Sequence changes in a minibinder against a Thermococcus DUF6884 protein

The starting design is a 67-residue minibinder that rests its first and third helices and its N-terminal loop against a DUF6884 domain-containing protein from Thermococcus. All structures and outcomes here are computed rather than measured, and real binding may differ.

Target sequence: MKKIAIATACGAKKEKFPQPAWRLYKSSRIRHLYKKSRELGYPFYILSARYGLVPAERVLEPYDEILTPSKIQELIPIVSKTLKKFDVVVYYKGGARREYLELMSIASRIANTRLVTFGYANMGDIGKLESIIELVKKNYL

Starting design: DEEFSEQEYLEMPILDFLDGLMAMFMRNPSMKGDMIRVIRSLMRIFPESEAFLQDLEEMLRFVERQQ

Modelled complex:
């Protein structure tokens, strides 16, 4: 059985107080993905510019870190280590700067974890998540 | 349940609808102006939902950057 995780990038704006990552970011996108991931029964991770790839339920401190090229280099081994737990990560790329996809792409290649991306004119919207996961399962089973 | 507000339940399908429109925009660049207009109209309709406005603003930046 394939180990599949769902992921997306963090949001630019954060709530004021520490709370679980899925609620910390002021983003309906992130909250929607959390809801769908829980309904489908898959772990949901958020790619944070400060903390790396973190479980959605992890309580985080708010921060103002920007994903710069030097920060990408710093985070690659941290994100790669987390990705090694999974065979495939289904990553929603909408609503985030392209630097997040760059980090995920590099880290997933190093981890030897398959990265399947969707969103923003690529394989559909968040409503397609279940069907994308079914396609992933067919390709390995 | 009460974990998500009624407003959040409303916003989620609207964002998916806009994402779906991205495919049409990418196939027909003349729709760029129309898509910007729709996104801005939604920002006026939901002026107090910071999470929704942030997502709409990121989407607007993406559309504006496409050539």
């Amino acid at each position: 059985m394939k180990k599949i995780a769902i992921a997306t990038a963090c949001g630019a704006k954060k709530e004021k107080f520490p709370q679980p990552a899925w609620r910390l970011y002021k983003s309906s996108r992130i909250r929607h993905l959390y809801k769908k991931s829980r309904e489908l029964g898959y772990p949901f991770y958020i790619l944070s510019a400060r903390y790396g790839l973190v479980p959605a339920e992890r309580v985080l401190e708010p921060y103002d870190e920007i994903l710069t090229p030097s920060k990408i280099q710093e985070l690659i081994p941290i994100v790669s280590k987390t990705l090694k737990k999974f065979d495939v990560v289904v990553y929603y790329k909408g609503g985030a700067r392209r630097e997040y996809l760059e980090l995920m792409s590099i880290a997933s290649r190093i981890a030897n974890t398959r990265l399947v991306t969707f969103g923003y004119a690529n394989m559909g919207d968040i409503g397609k998540l279940e069907s994308i996961i079914e396609l992933v399962k067919k390709n390995y089973l | 349940d009460e974990e998500f507000s009624e407003q959040e339940y409303l916003e989620m399908p609207i964002l998916d609808f806009l994402d779906g429109l991205m495919a049409m925009f990418m196939r027909n660049p003349s729709m760029k102006g129309d898509m910007i207009r729709v996104i801005r109209s939604l920002m006026r309709i939901f002026p107090e939902s910071e999470a929704f406005l942030q997502d709409l603003e990121e989407m607007l930046r993406f559309v504006e950057r496409q050539q």

The binder's loop and the beginning of helix 1 meet target Trp22 and a basic patch that includes Arg23, Arg31 and Lys35. Helix 1 continues toward target Tyr92, Tyr120 and Asp125, while helix 3 crosses target Lys26 to Arg29 and also reaches Tyr120. Below, residues belong to the binder unless assigned to the target.

Relative to the starting design, Met12Phe makes the predicted interaction stronger. In helix 1, methionine lies against target His32 and Lys35, and phenylalanine keeps both while reaching target Ser28 and Arg31. The broad ring probably covers this surface more fully. The change is carried forward.

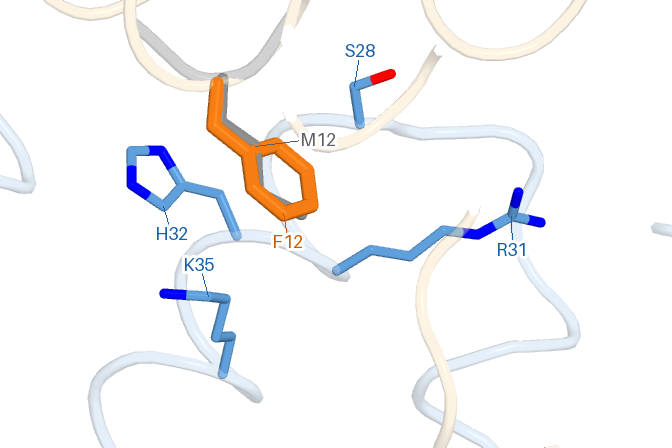
Met12Phe, with the old side chain in gray, the new one in orange, and target Ser28, Arg31, His32 and Lys35 in blue. Each close-up shows one of several predicted models, with close polar atoms joined by dashes; the text counts only contacts that most of the models share.

The expected effect of Gly20Arg + Gln54Tyr on affinity is beneficial. In helix 1, Arg20 meets target Asp125, a suitably acidic neighbor, where glycine had no lasting contact. In helix 3, Gln54 touched only target Lys13, whereas tyrosine also covers target Gly11, Ala12 and Ser27 and hydrogen-bonds to the Ala12 backbone. Elsewhere, Met26 gains contact with target Tyr120, and Asp16 loses a hydrogen bond to the target Ile126 backbone. This mutant does not separate the two changes, and both join Phe12 in the best design so far.

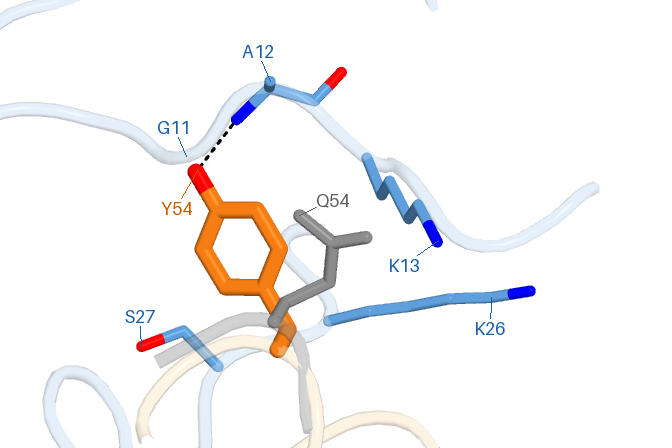
Gln54Tyr beside target Gly11, Ala12, Lys13 and Ser27.

For Phe4Asp + Glu8Trp, the prediction for binding is strongly unfavorable. Phe4 in the loop had rested on target Trp22, Arg31 and Lys35, and Glu8 in helix 1 had formed salt bridges with target Arg23 and Arg31. The mutant cannot be placed reliably on the target, which may reflect the loss of the ring, the charge pairs or both.

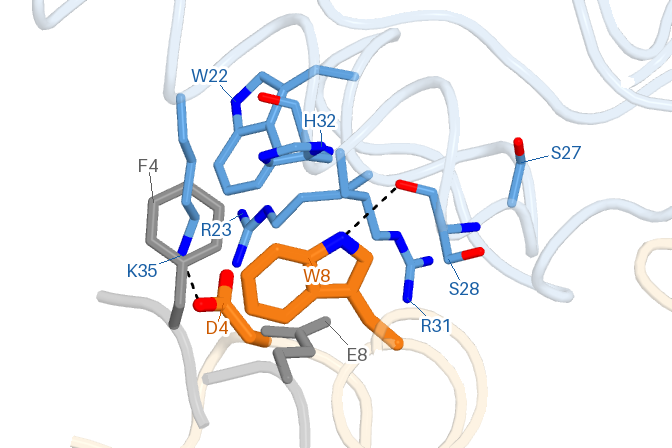
Phe4Asp + Glu8Trp near target Trp22, Arg23, Arg31 and Lys35.

Binding after Tyr9Gln + Arg20Asn is predicted to be weaker. Both sit in helix 1, where Gln9 gives up the tyrosine's contact with target Lys35, and Asn20 only grazes target Asp125 and Lys128. Tyr54 also loses contact with target Lys13. The shorter side chains seem to lack the reach of those they replace.

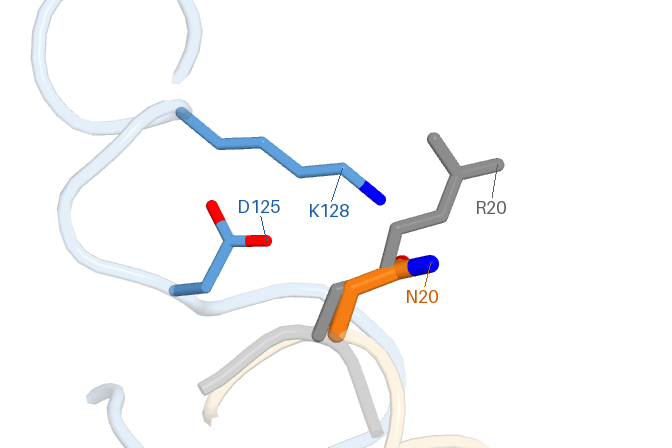
Arg20Asn with target Asp125 and Lys128.

Relative to the best design so far, Glu2Leu + Phe12Gln makes the modelled interaction much weaker. In the loop, Leu2 settles against target Trp22, Tyr34, Lys35 and Arg38, a surface that glutamate scarcely reached. Gln12, however, keeps only target His32 and loses Arg31 and Lys35. The added loop contacts apparently cannot make up for the missing ring.

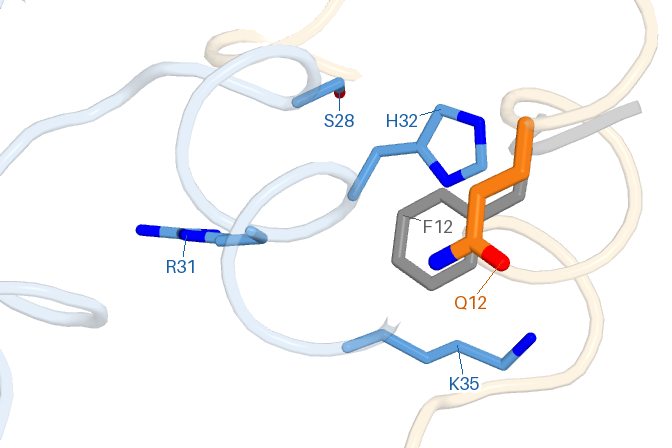
Phe12Gln facing target Ser28, Arg31, His32 and Lys35.

The expected effect of Asp19Glu on affinity is detrimental. This helix 1 residue keeps its hydrogen bond to target Tyr92, but trades contact with target Ile126, including a backbone hydrogen bond, for contact with target Tyr120. Met26 loses its own contact with that tyrosine. Since the charge is unchanged, the extra length is the likely cause.

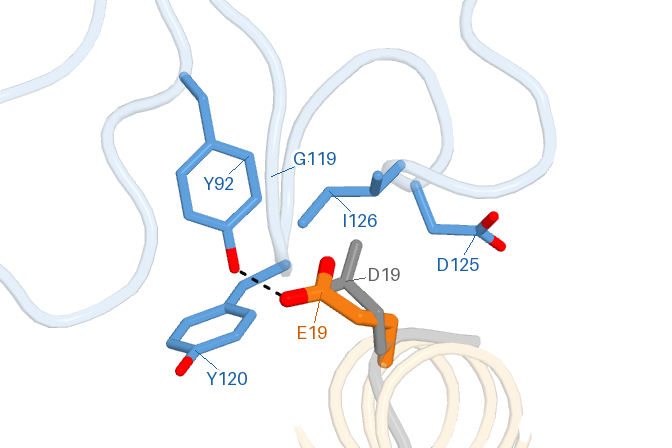
Asp19Glu among target Tyr92, Tyr120, Asp125 and Ile126.

For Phe4Glu, the computed effect on binding is strongly unfavorable. Glutamate merely brushes target Lys35, where the ring had engaged target Trp22, Arg31 and Lys35. Glu3 loses its backbone hydrogen bond to target Arg23, and Glu8 exchanges its arginine partners for target Lys35, although Asp55 gains a salt bridge to target Arg29. Phe4 appears to anchor the loop in a way that a negative charge cannot, even on a basic surface.

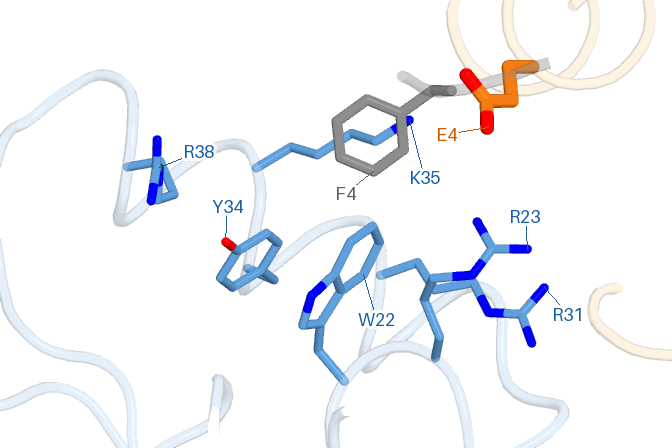
Phe4Glu beside target Trp22, Arg23, Arg31 and Lys35.

Binding after Glu8Arg + Phe12Lys is predicted to be much weaker. No dependable bound arrangement emerges. Judging from the earlier contacts, Arg8 would face target Arg23 and Arg31 with a like charge, and Lys12 would replace a ring with another positive charge beside target Arg31 and Lys35.

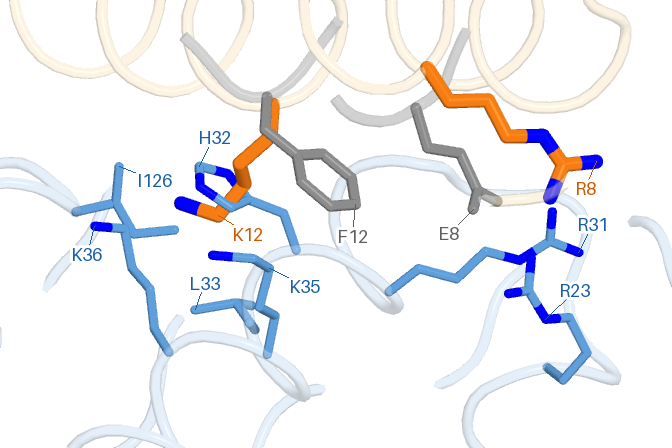
Glu8Arg + Phe12Lys laid onto the earlier design's pose, with target Arg23, Arg31, His32 and Lys35.

Compared with the best design so far, Asp55Trp + Met59Leu makes the predicted interaction much weaker. In helix 3, Asp55 had hydrogen-bonded to target Ser27 and the backbone of Ser28 and Arg29, while Met59 lay against target Tyr120. The mutant's position on the target is uncertain. A bulky indole is unlikely to replace the carboxylate's hydrogen bonds, though the leucine may contribute too.

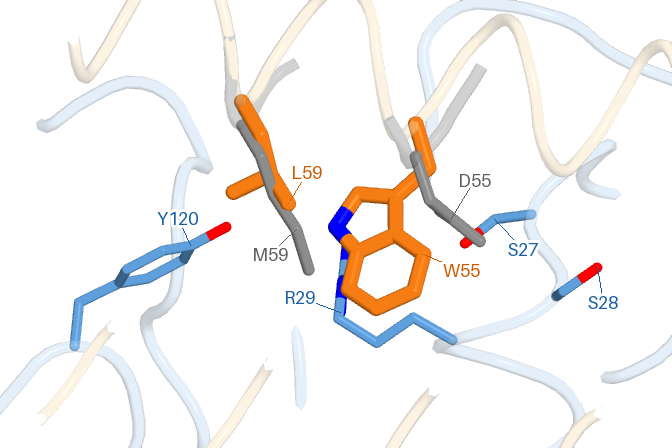
Asp55Trp + Met59Leu laid onto the earlier design's pose, with target Ser27, Ser28, Arg29 and Tyr120.

Essentially no effect on affinity is expected from Glu3Leu. Leucine adds contact with target Trp22 and Arg38, while Asp55 stops resting against target Arg29. The hydrogen bond to target Arg23 uses this loop residue's backbone and survives, which may explain the tolerance. The change is not kept.

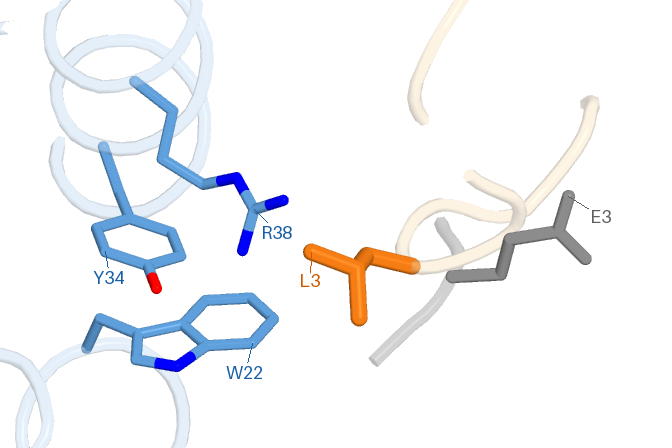
Glu3Leu near target Trp22, Tyr34 and Arg38.

For Glu50Asp + Tyr54Glu, the prediction for binding is neutral. In helix 3, the shorter Asp50 retains the salt bridge to target Lys26. Glu54 gives up the tyrosine's wider contacts but forms a salt bridge with target Lys13, perhaps an even exchange. Neither change is carried forward.

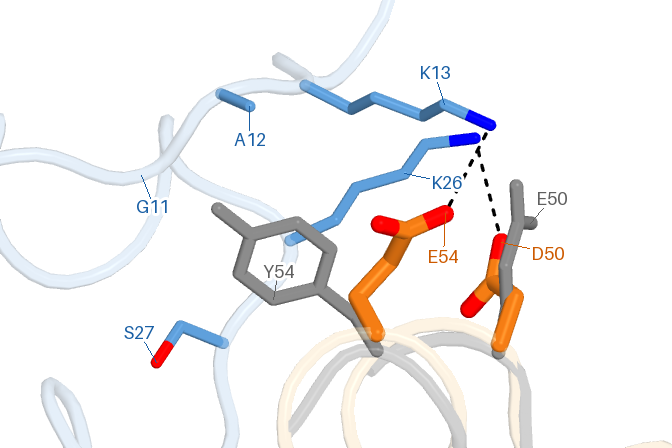
Glu50Asp + Tyr54Glu with target Ala12, Lys13, Lys26 and Ser27.

Binding after Ala51Met is predicted to be weaker. Alanine in helix 3 sits against target Lys26 and Ser27, close enough for a main-chain hydrogen bond with target Ser28. Methionine reaches target Arg31 but lacks that bond. Glu11 also loses its hydrogen bond to target Ser28, and Glu3 and Glu8 part from target Arg23. The larger side chain seems to shift the binder, and new links from Asp1 to target Arg38 and from Glu3 to target Arg31 do not compensate.

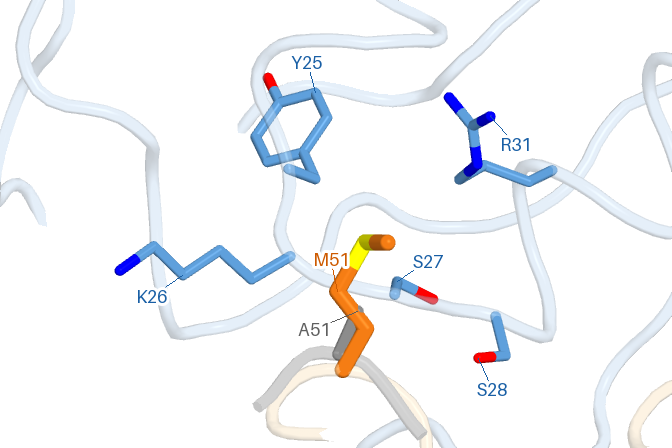
Ala51Met beside target Lys26, Ser27, Ser28 and Arg31.

Relative to the best design so far, Phe4Asp + Phe62Leu makes the modelled interaction much weaker. The mutant removes one ring from target Trp22 and another, in helix 3, from target Tyr120, and it yields no trustworthy complex. The result resembles that of Phe4Glu, so the acid at position 4 may be sufficient, leaving the effect of Leu62 unknown.

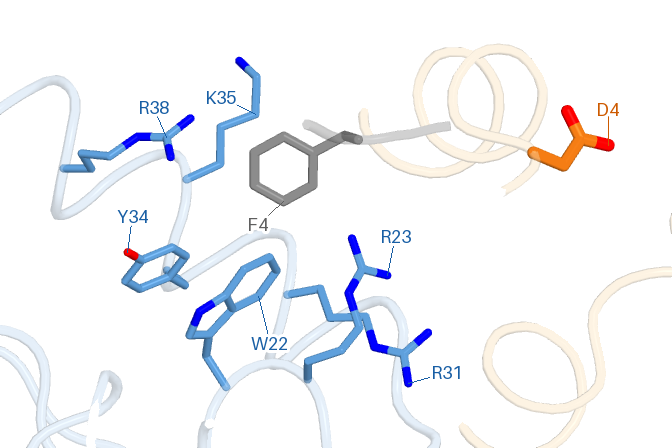
Phe4Asp laid onto the earlier design's pose, with target Trp22, Arg31 and Lys35.

The expected effect of Asp16Ala on affinity is detrimental. Aspartate in helix 1 forms a salt bridge with target Lys36, whereas alanine only skims target Asp125, Ile126 and Gly127. Loss of the charge pair is the simplest explanation.

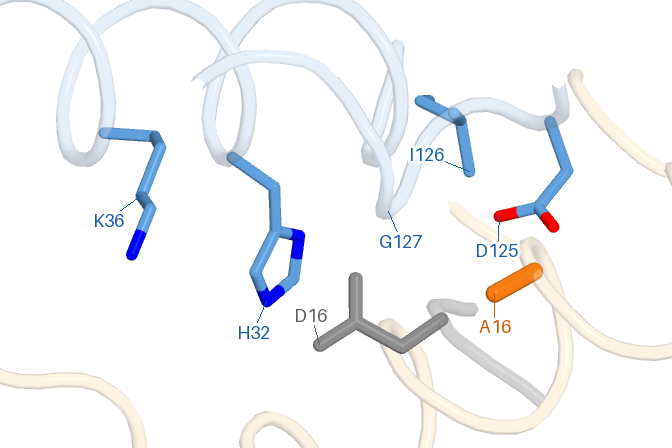
Asp16Ala near target Lys36, Asp125, Ile126 and Gly127.

For Phe4Tyr + Phe12Leu, the computed effect on binding is strongly unfavorable. Both phenylalanines had pressed against target Arg31 and Lys35, and these seemingly conservative replacements leave the binder without a reliable placement. The added hydroxyl may fit poorly, or leucine may cover too little surface, but there are no contacts from which to decide.

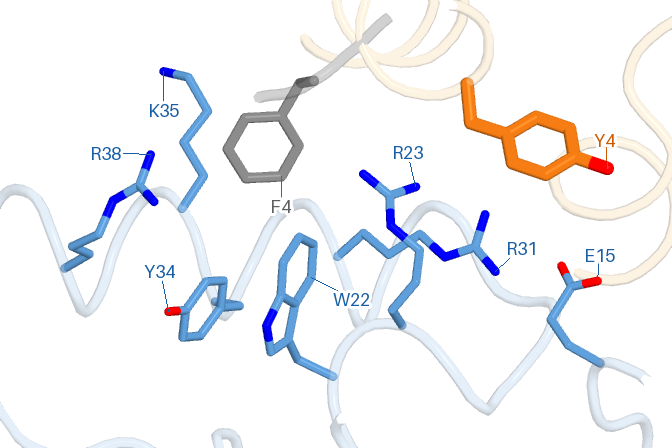
Phe4Tyr laid onto the earlier design's pose, with target Trp22, Arg31, Tyr34 and Lys35.

Binding after Glu50Lys + Tyr54Gln is predicted to be much weaker. How the mutant would sit is unresolved. Lys50 would turn the salt bridge with target Lys26 into a repulsion, and Gln54 removes the ring from target Gly11 to Lys13. Because that ring was dispensable in Glu50Asp + Tyr54Glu, the charge reversal is the likelier cause.

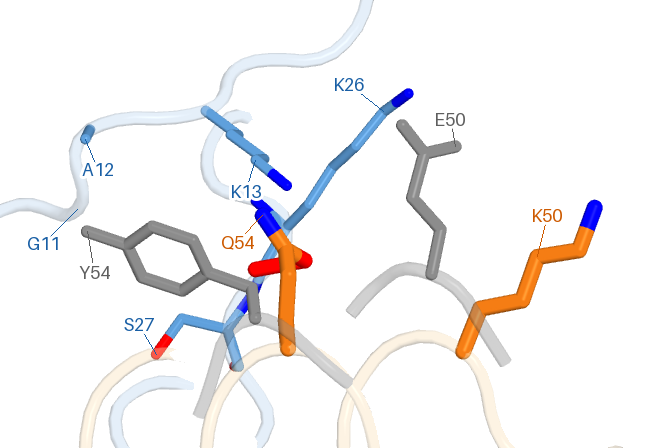
Glu50Lys + Tyr54Gln with target Ala12, Lys13, Lys26 and Ser27.

Compared with the best design so far, Glu8Gln + Phe12Tyr makes the predicted interaction weaker. Neutral Gln8 forfeits the salt bridges and hardly reaches target Arg31. Tyr12 touches target Ser28, Arg31 and His32 but leaves Lys35. Glu3 loses its bond to target Arg23 and Phe4 its contact with target Arg31, while Asp55 gains a salt bridge to target Arg29. Either change could be loosening this end of the interface.

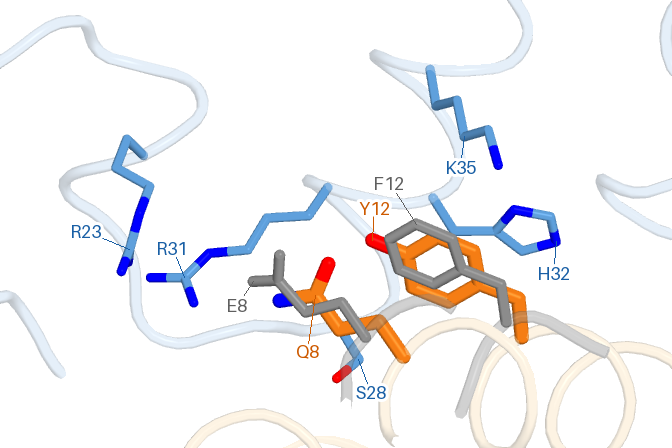
Glu8Gln + Phe12Tyr facing target Arg23, Arg31, His32 and Lys35.

Essentially no effect on affinity is expected from Tyr54Gln alone. Glutamine retains only the contact with target Lys13, so the tyrosine's wider contacts evidently add little. This points to Arg20 as the main source of the gain from Gly20Arg + Gln54Tyr, and to Lys50 as the main liability in Glu50Lys + Tyr54Gln. Tyr54 is retained.

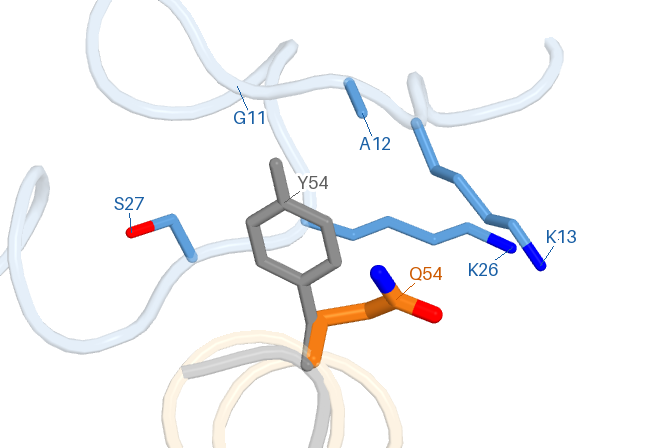
Tyr54Gln beside target Gly11, Ala12, Lys13 and Ser27.

The best design overall is Met12Phe + Gly20Arg + Gln54Tyr. It is predicted to bind far better than the starting design, and its interface is modelled with confidence.

Final design: DEEFSEQEYLEFPILDFLDRLMAMFMRNPSMKGDMIRVIRSLMRIFPESEAFLYDLEEMLRFVERQQ

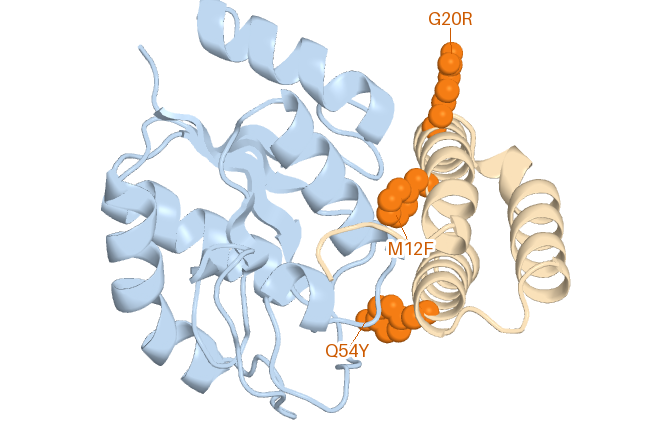
The final complex, with the target in pale blue, the binder in pale orange and the side chains that differ from the start as orange spheres.

Against this target, the predictions favor phenylalanines at binder positions 4 and 12, covering target Trp22, Arg31, His32 and Lys35. They also favor acidic side chains opposite the target's basic ones: Asp16 for target Lys36, glutamate or aspartate at 50 for target Lys26, and probably Glu8 for target Arg23 and Arg31, though position 8 is only changed in combination. Arginine appears to suit position 20, beside target Asp125. Short side chains are preferred where the binder meets the target's backbone, namely Asp19, Ala51 and, on less direct evidence, Asp55. Positions 3 and 54 tolerate some variety. The predictions argue against an acid at position 4, replacing the phenylalanine at 12, positive charge at 8 or 50, and added bulk at 19, 51 or 55.